# Designing a minibinder against ribonuclease P protein

The target is the ribonuclease P protein component from Rhodospirillales.

Target sequence: MARKNENQLLNTIKKRADFLKASKTRCKYVAPSLIVQSREHTSDEIKIIGSLSSRVGFTVSKKVGNSVVRNRVKRRLRAAARSLMPKYSMPNHDIVIIGRKKAVEKTFTEISIDLKKALLNLSHQ

Starting binder sequence: QLNLPEDDPDFQNALEIGEQLIKENGITTAEKVIEEYEEIAEMQEPSPEAAAAFKAYIRKVMGQ

A model of the two together, with the target as the first chain:
């Protein structure tokens, strides 16, 4: 059984081209600590990625700080996404979560509230 | 005067960002909207013409 190999991890956006495609979407939510972009998979992508798949990518604005600060923000974004996305899933979508400069000064709870708002807004499109 | 069609995709995207900065982020001044838009635009790379048109529009409608 190759279910692990067929069921790619939810955060499987690996290629820069796929991050770029998401950056051109009109489907986005801007919150104080983060931005979330969503892009629906095409029919051809569903054949490759799998039906009902969600892929998640994480980036951080260069204005956030040095590599230590950016990695800390990224880890907190991943933790928030792991907590929220099972409940607020976006099947057949690429989701890019972008840490903003303000994320450095926000608590994990504040970041989680911002992400929850973003996922709710984008799922109601 | 900026010579950009109203339906330009980068301009429309900028308008949506600005609306969210005002409505969802509570920003009340043109200068702050433009500042935060520039952080986001750094990552989205809109055309320079669309970014300029958006900033001019925001200054006009927010009284700066």
């Amino acid at each position: 059984m190759a279910r692990k190999n067929e069921n790619q991890l939810l955060n499987t956006i690996k290629k820069r081209a796929d991050f770029l495609k998401a950056s051109k979407t009109r489907c986005k939510y801007v919150a104080p600590s983060l931005i979330v972009q969503s892009r629906e998979h095409t029919s051809d992508e569903i054949k490759i990625i799998g039906s009902l798949s969600s892929r998640v990518g994480f980036t951080v604005s260069k204005k956030v700080g040095n590599s230590v600060v950016r990695n800390r923000v990224k880890r907190r974004l991943r933790a928030a996404a792991r907590s929220l996305m099972p409940k607020y899933s976006m099947p057949n979508h690429d989701i890019v979560i972008i840490g903003r400069k303000k994320a450095v000064e926000k608590t994990f709870t504040e970041i989680s509230i911002d992400l929850k708002k973003a996922l709710l807004n984008l799922s109601h499109q | 005067q900026l010579n950009l069609p109203e339906d330009d995709p980068d301009f429309q995207n900028a308008l949506e960002i600005g609306e969210q900065l005002i409505k969802e982020n509570g920003i009340t001044t043109a200068e702050k909207v433009i500042e935060e838009y520039e952080e986001i635009a750094e990552m989205q790379e809109p055309s320079p013409e669309a970014a300029a048109a958006f900033k001019a529009y925001i200054r006009k409608v927010m009284g700066q």

Every structure here, like every gain, loss or unchanged result, is computed rather than measured.

## The surface around the target's Arg100 and Val30

Q: The binder's Glu36, in helix 2, forms salt bridges with the target's Arg100 and Lys102. What does E36Q do?

A: It is predicted to be damaging, so the starting design remains the parent, the best design so far. The variant has no reliable binding pose. Glutamine keeps glutamate's size but drops its charge, which suggests that the charge matters beside these basic residues.

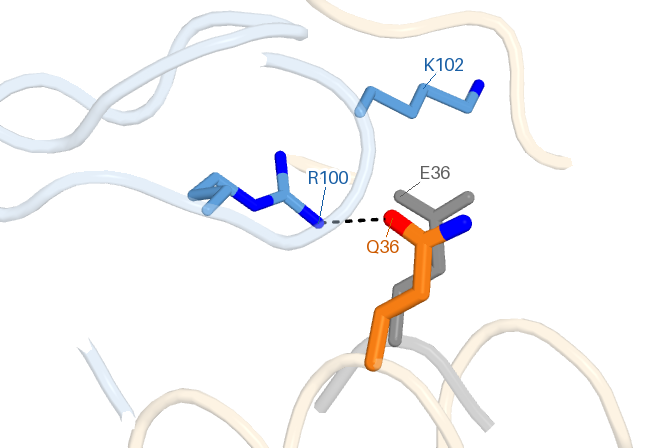
E36Q near the target's Arg100 and Lys102, with the old side chain gray, the new one orange and target residues blue. In every panel, a dashed line is a polar contact in that particular model; the text counts only contacts that most of the models share.

Q: Leu21, in the binder's helix 1, only grazes the target's Val30 and Arg100. How does L21F fare?

A: It comes out far behind in the prediction and is dropped. The binder can no longer be placed with confidence. A rigid aromatic ring may not fit the space that leucine occupies.

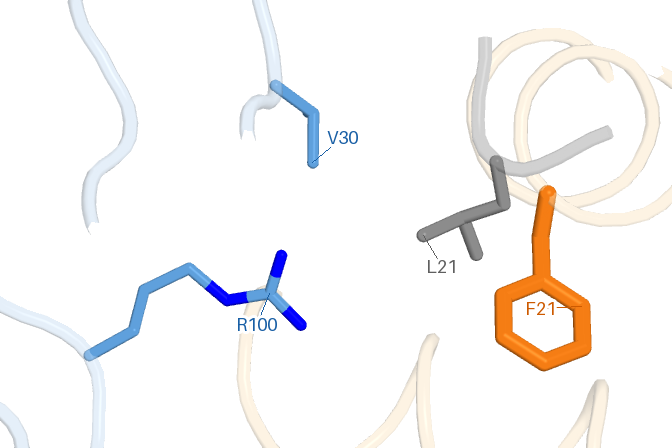
L21F beside the target's Val30 and Arg100.

Q: The binder's Glu24, in helix 1, rests against and hydrogen-bonds to the target's Tyr29. Its Glu39, in helix 2, contacts the target's Lys63 and Lys101, pairs with Arg100 and hydrogen-bonds to the Lys101 backbone. What follows from E24I/E39P?

A: The pair is predicted to be tolerated, with no real gain, and the parent stays. Ile24 still meets the target's Tyr29, while Pro39 keeps only Lys63. Elsewhere, the binder's Asp10 gains a salt bridge to the target's Lys24, and its Glu16 loses one to Arg26. The replaced glutamates may be dispensable, or gains and losses may cancel.

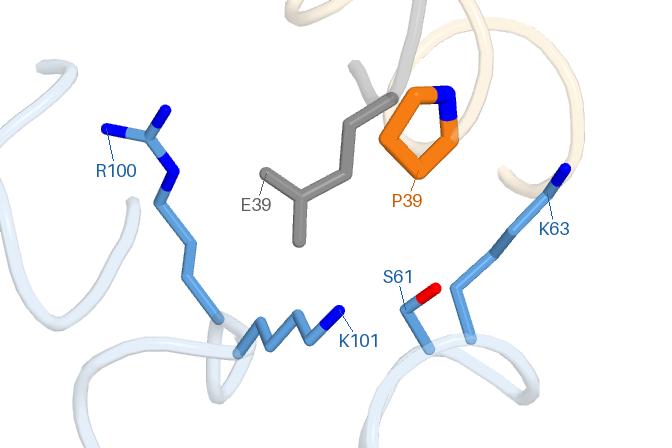
E39P among the target's Ser61, Lys63, Arg100 and Lys101.

## Around the target's Lys28 and Arg26

Q: The binder's Gln44, in helix 2, brushes the target's Ser23, Lys24, Lys28 and Gln37. What is the effect of Q44F?

A: The mutation is predicted to be strongly advantageous, and this variant becomes the parent. Phe44 only skims the target's Ser23, so its direct contacts do not explain the gain. The binder's Ile40 now lies against the target's Arg100, hinting that the ring may change how helix 2 sits.

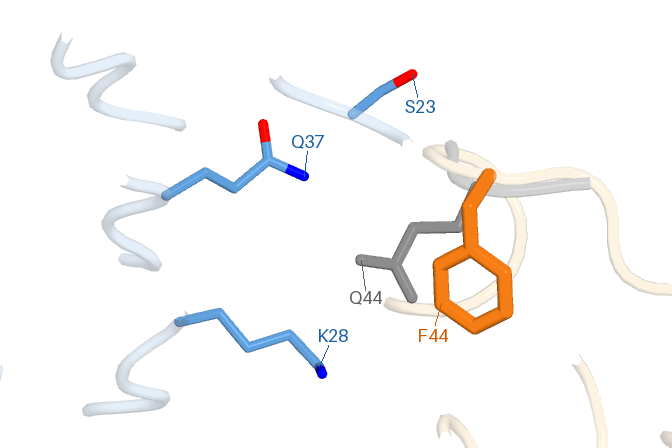
Q44F with the target's Ser23, Lys28 and Gln37.

Q: In helix 1, the binder's Ile17 leans on the target's Lys28. How does I17Y compare with the parent?

A: It comes out behind in the prediction and is not kept. Tyr17 retains Lys28, reaches the target's Val30 and hydrogen-bonds to Gln37. However, the binder's Asn25 loses the target's Pro32, and its Ile40 loses Arg100. The larger side chain may win local contacts by shifting the rest of the interface.

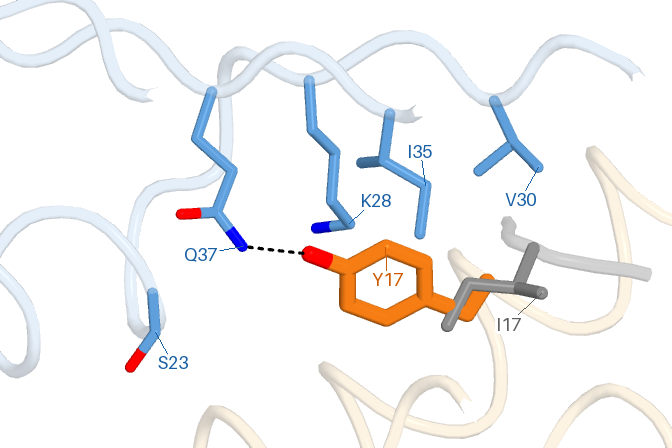
I17Y near the target's Lys28, Val30, Ile35 and Gln37.

Q: The binder's Asn13, also in helix 1, hydrogen-bonds to the target's Lys28. What happens with N13Q?

A: This small change is predicted to be very damaging, and the parent stands. Gln13 makes only glancing contact with the target's Thr25 and Lys28. Lys28 also loses its salt bridge to the binder's Glu16 and its packing with Ile17. One extra methylene probably misplaces the amide and unsettles the whole cluster.

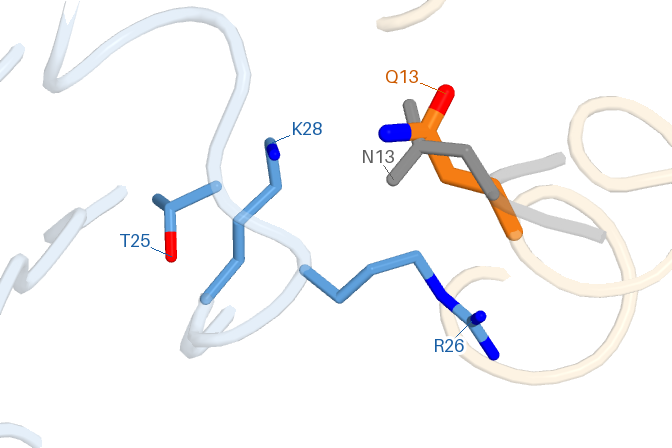
N13Q beside the target's Thr25, Arg26 and Lys28.

Q: The binder's Glu16, in helix 1, forms salt bridges with the target's Arg26 and Lys28, as its Glu36 does with Arg100 and Lys102. What does E16R/E36G do?

A: The variant falls far behind in the prediction and is discarded. No dependable pose emerges. Arginine brings positive charge to a positive patch, while glycine removes an acid and can loosen a helix. Either mutation could be responsible.

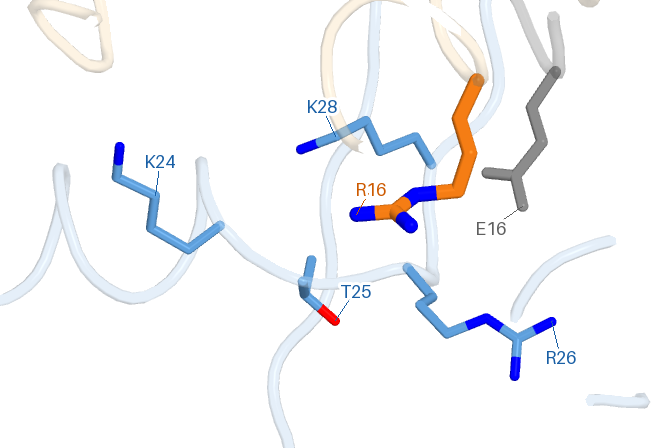
E16R near the target's Lys24, Thr25, Arg26 and Lys28.

Q: The binder's Glu16 pairs with the target's Arg26 and Lys28, and its Glu39 engages Lys63, Arg100 and the Lys101 backbone. How does E16W/E39I fare?

A: It is predicted to be severely damaging, leaving the parent in place. The binder's position becomes uncertain. Both mutations trade an acid for a hydrophobic group next to basic target residues. Replacing Glu39 was tolerated in E24I/E39P, which casts suspicion on position 16, but this trial cannot separate the two.

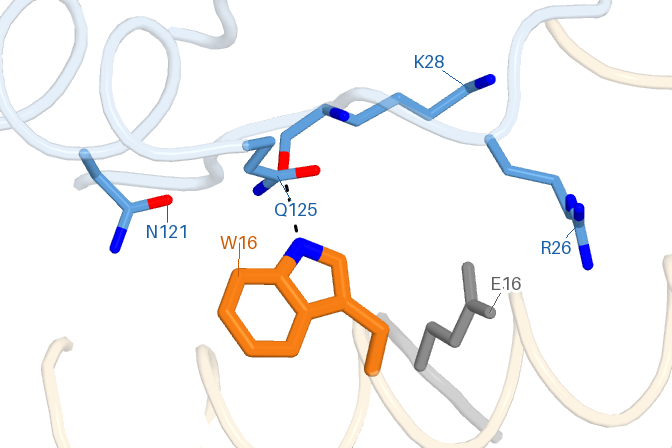
E16W with the target's Arg26, Lys28, Asn121 and Gln125.

Q: The parent's Asn13 still hydrogen-bonds to the target's Lys28. What comes of N13Y?

A: The prediction puts it far behind, so asparagine stays. There is no trustworthy pose to inspect. Since both glutamine and tyrosine do poorly, the site may need a short polar group at just the right distance from Lys28.

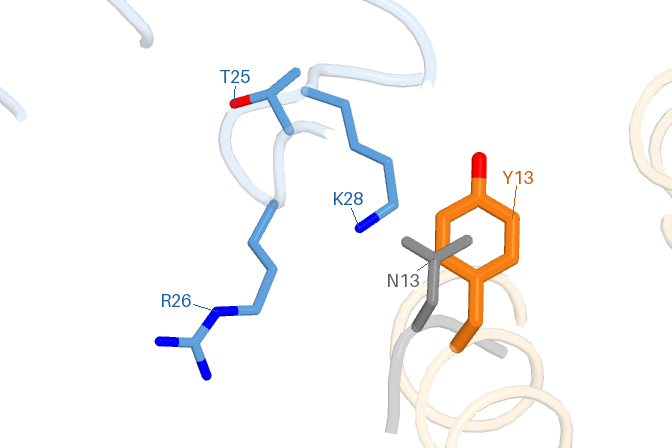
N13Y beside the target's Thr25, Arg26 and Lys28.

## The target's strands and their borders

Q: The binder's Met43, in helix 2, sits against the target's Ser61 and Ile98, while Glu45, in the following loop, has no lasting target contact. What is the result of M43F/E45K?

A: The pair comes out far ahead in the prediction and joins Q44F in the parent. Phe43 keeps the old contacts, adds the target's Thr59 and hydrogen-bonds through its own backbone to Gln37. Lys45 settles against the target's Leu20. The ring plausibly covers the strand surface better, and lysine's long hydrocarbon stem suits a leucine, but neither mutation can be credited alone.

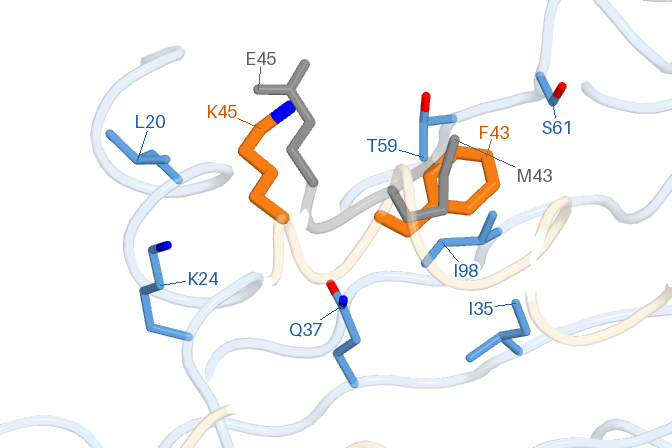
M43F/E45K with the target's Leu20, Gln37, Thr59, Ser61 and Ile98.

Q: The binder's Asn25, in helix 1, hydrogen-bonds to the target's Arg100 and Val30 backbone, and touches Ala31 and Pro32. What does N25V change?

A: It is predicted to be tolerated, finishing about level, and is not adopted. Val25 nestles against the target's Val30, Ala31 and Pro32, and the binder's Gln20 regains packing with Val30. Added nonpolar contact may offset the missing hydrogen bonds.

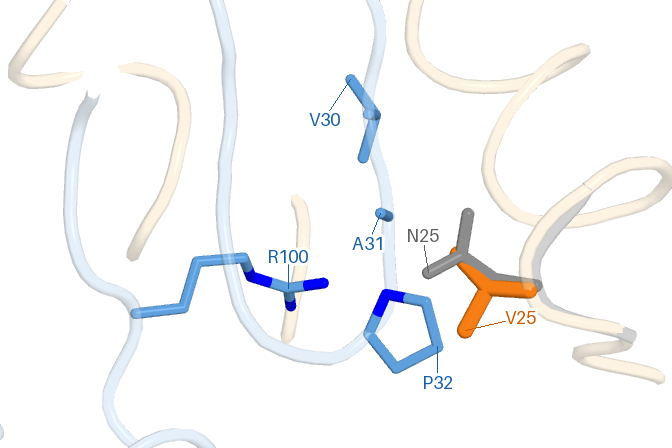
N25V near the target's Val30, Ala31, Pro32 and Arg100.

Q: In the current parent, Phe44 lies against the target's Lys28, Ile35 and Gln37. How does F44R fare?

A: It is predicted to be highly damaging, and Phe44 is retained. Arg44 hydrogen-bonds to the target's Gln37 and the backbone of Ser23 and Thr25, but leaves Ile35 and sits close to the positive Lys28. The binder's Phe43 also loses its hydrogen bond, and its Lys45 leaves the target's Leu20. Repulsion and lost packing likely outweigh the new bonds.

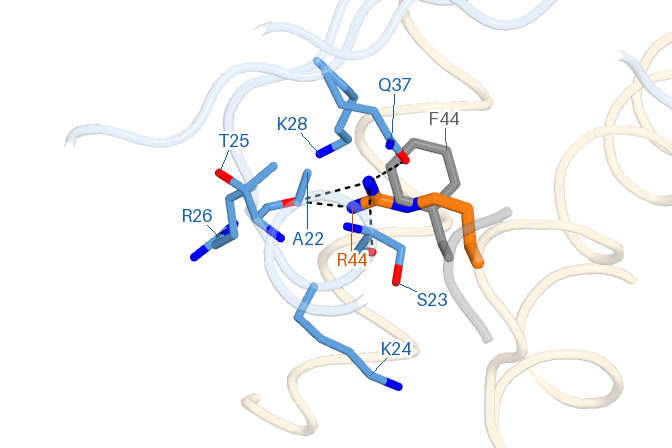
F44R among the target's Ser23, Thr25, Lys28 and Gln37.

Q: The binder's Glu42, in helix 2, makes faint contact with the target's Ser61. What about E42Q?

A: The prediction is essentially unchanged, as is the parent. Gln42 lightly touches the target's Ser61 and Lys63, and the binder's Asn25 loses its hydrogen bond to Arg100. Unlike Glu36, this glutamate has no salt bridge to the target, which may be why the same substitution is tolerated here.

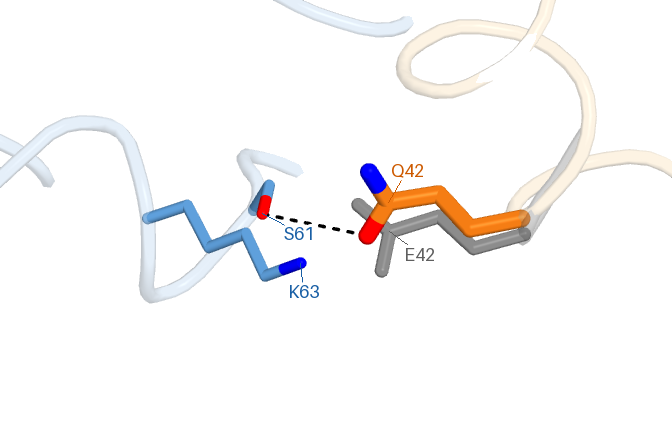
E42Q beside the target's Ser61 and Lys63.

Q: The binder's Glu24 touches and hydrogen-bonds to the target's Tyr29, and its Lys45 rests on Leu20. What does E24D/K45M do?

A: It lands far behind in the prediction and is set aside. The complex cannot be modelled with confidence. Aspartate may be too short and polar to cover Tyr29 as glutamate and isoleucine do, or position 45 may need lysine. The trial leaves both possibilities open.

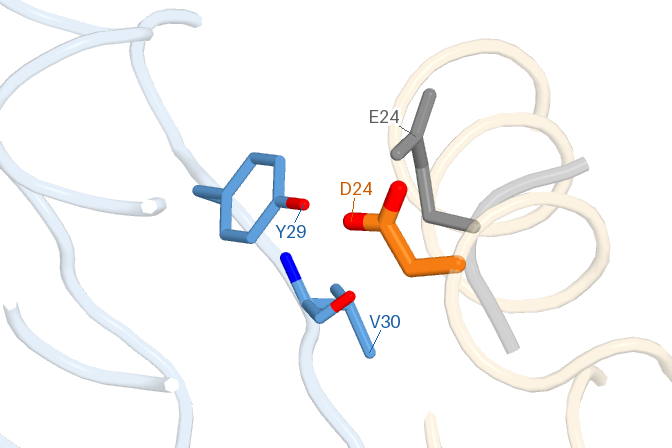
E24D, with the variant laid onto the parent's pose, near the target's Tyr29 and Val30.

Q: The binder's Leu21 remains at the edge of contact with the target's Val30 and Arg100. What is the effect of L21E?

A: The mutation is predicted to be very damaging, so leucine stays. Glu21 does meet Val30 and form a salt bridge with Arg100. Yet the binder's Gln20 loses its hydrogen bond to the target's Lys28 backbone, and its Asn25 loses the one to Arg100. Together with L21F, this suggests that leucine's shape and hydrophobicity help hold its neighbors in place.

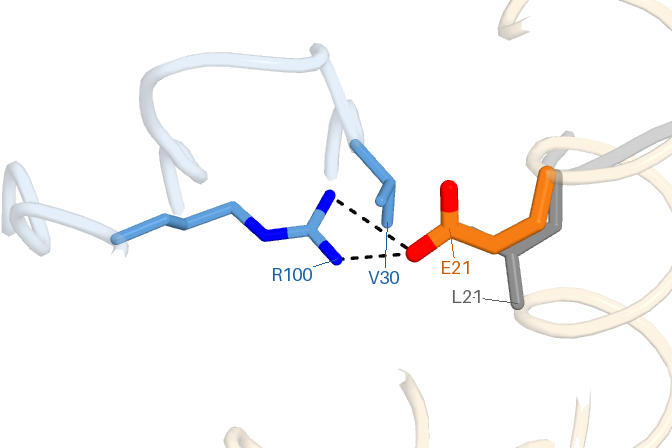
L21E beside the target's Val30 and Arg100.

Q: The binder's Asn13 touches the target's Arg26 and hydrogen-bonds to Lys28, while its Phe44 covers Lys28, Ile35 and Gln37. How does N13G/F44M compare?

A: It comes out far behind in the prediction and is rejected. Gly13 has no persistent target contact, and Met44 keeps only Lys28. The binder's Glu16 loses its salt bridge to that lysine, as with N13Q. Both mutations thin the contacts in this area, so either may contribute.

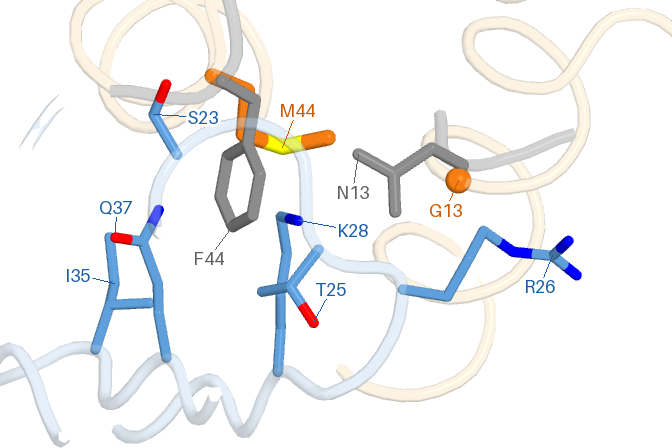
N13G/F44M with the target's Arg26, Lys28, Ile35 and Gln37.

## The interface as a whole

The best design carries M43F/Q44F/E45K. It comes out far ahead of the start in the prediction, and its interface is modelled with confidence.

Final binder sequence: QLNLPEDDPDFQNALEIGEQLIKENGITTAEKVIEEYEEIAEFFKPSPEAAAAFKAYIRKVMGQ

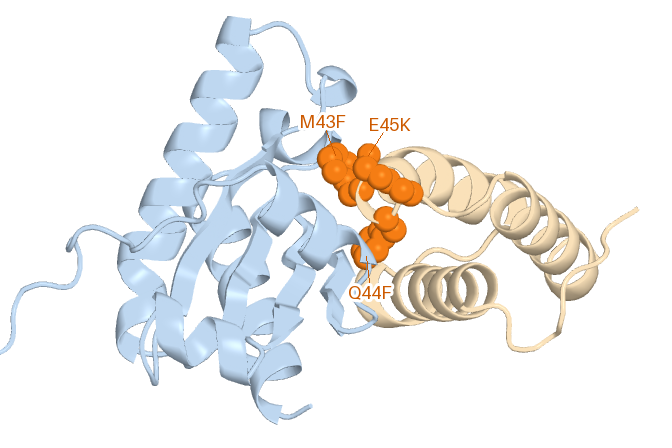
The final complex, with the target pale blue, the binder pale orange and the M43F/Q44F/E45K side chains as orange spheres.

The predictions favor a binder that meets this target's basic patches with acids: Glu16 for the target's Arg26 and Lys28, and Glu36 for its Arg100 and Lys102. In helix 1 they favor the short amide of Asn13, isoleucine over tyrosine at 17, and leucine at 21. The binder's Gln20 hydrogen-bonds to the backbone of a target strand, though no trial tests it.

Over the target's strands, the predictions favor phenylalanine at binder position 44, along with the pair Phe43 and Lys45. Binder positions 25 and 42 appear more forgiving, and 24 and 39 accept isoleucine and proline together.

They disfavor neutralizing the binder's Glu36, bringing positive charge near the target's Lys28, and enlarging binder residues 13, 17 or 21. A new hydrogen bond or salt bridge is not enough: I17Y, F44R and L21E each add such a contact, lose others elsewhere and come out behind in the prediction.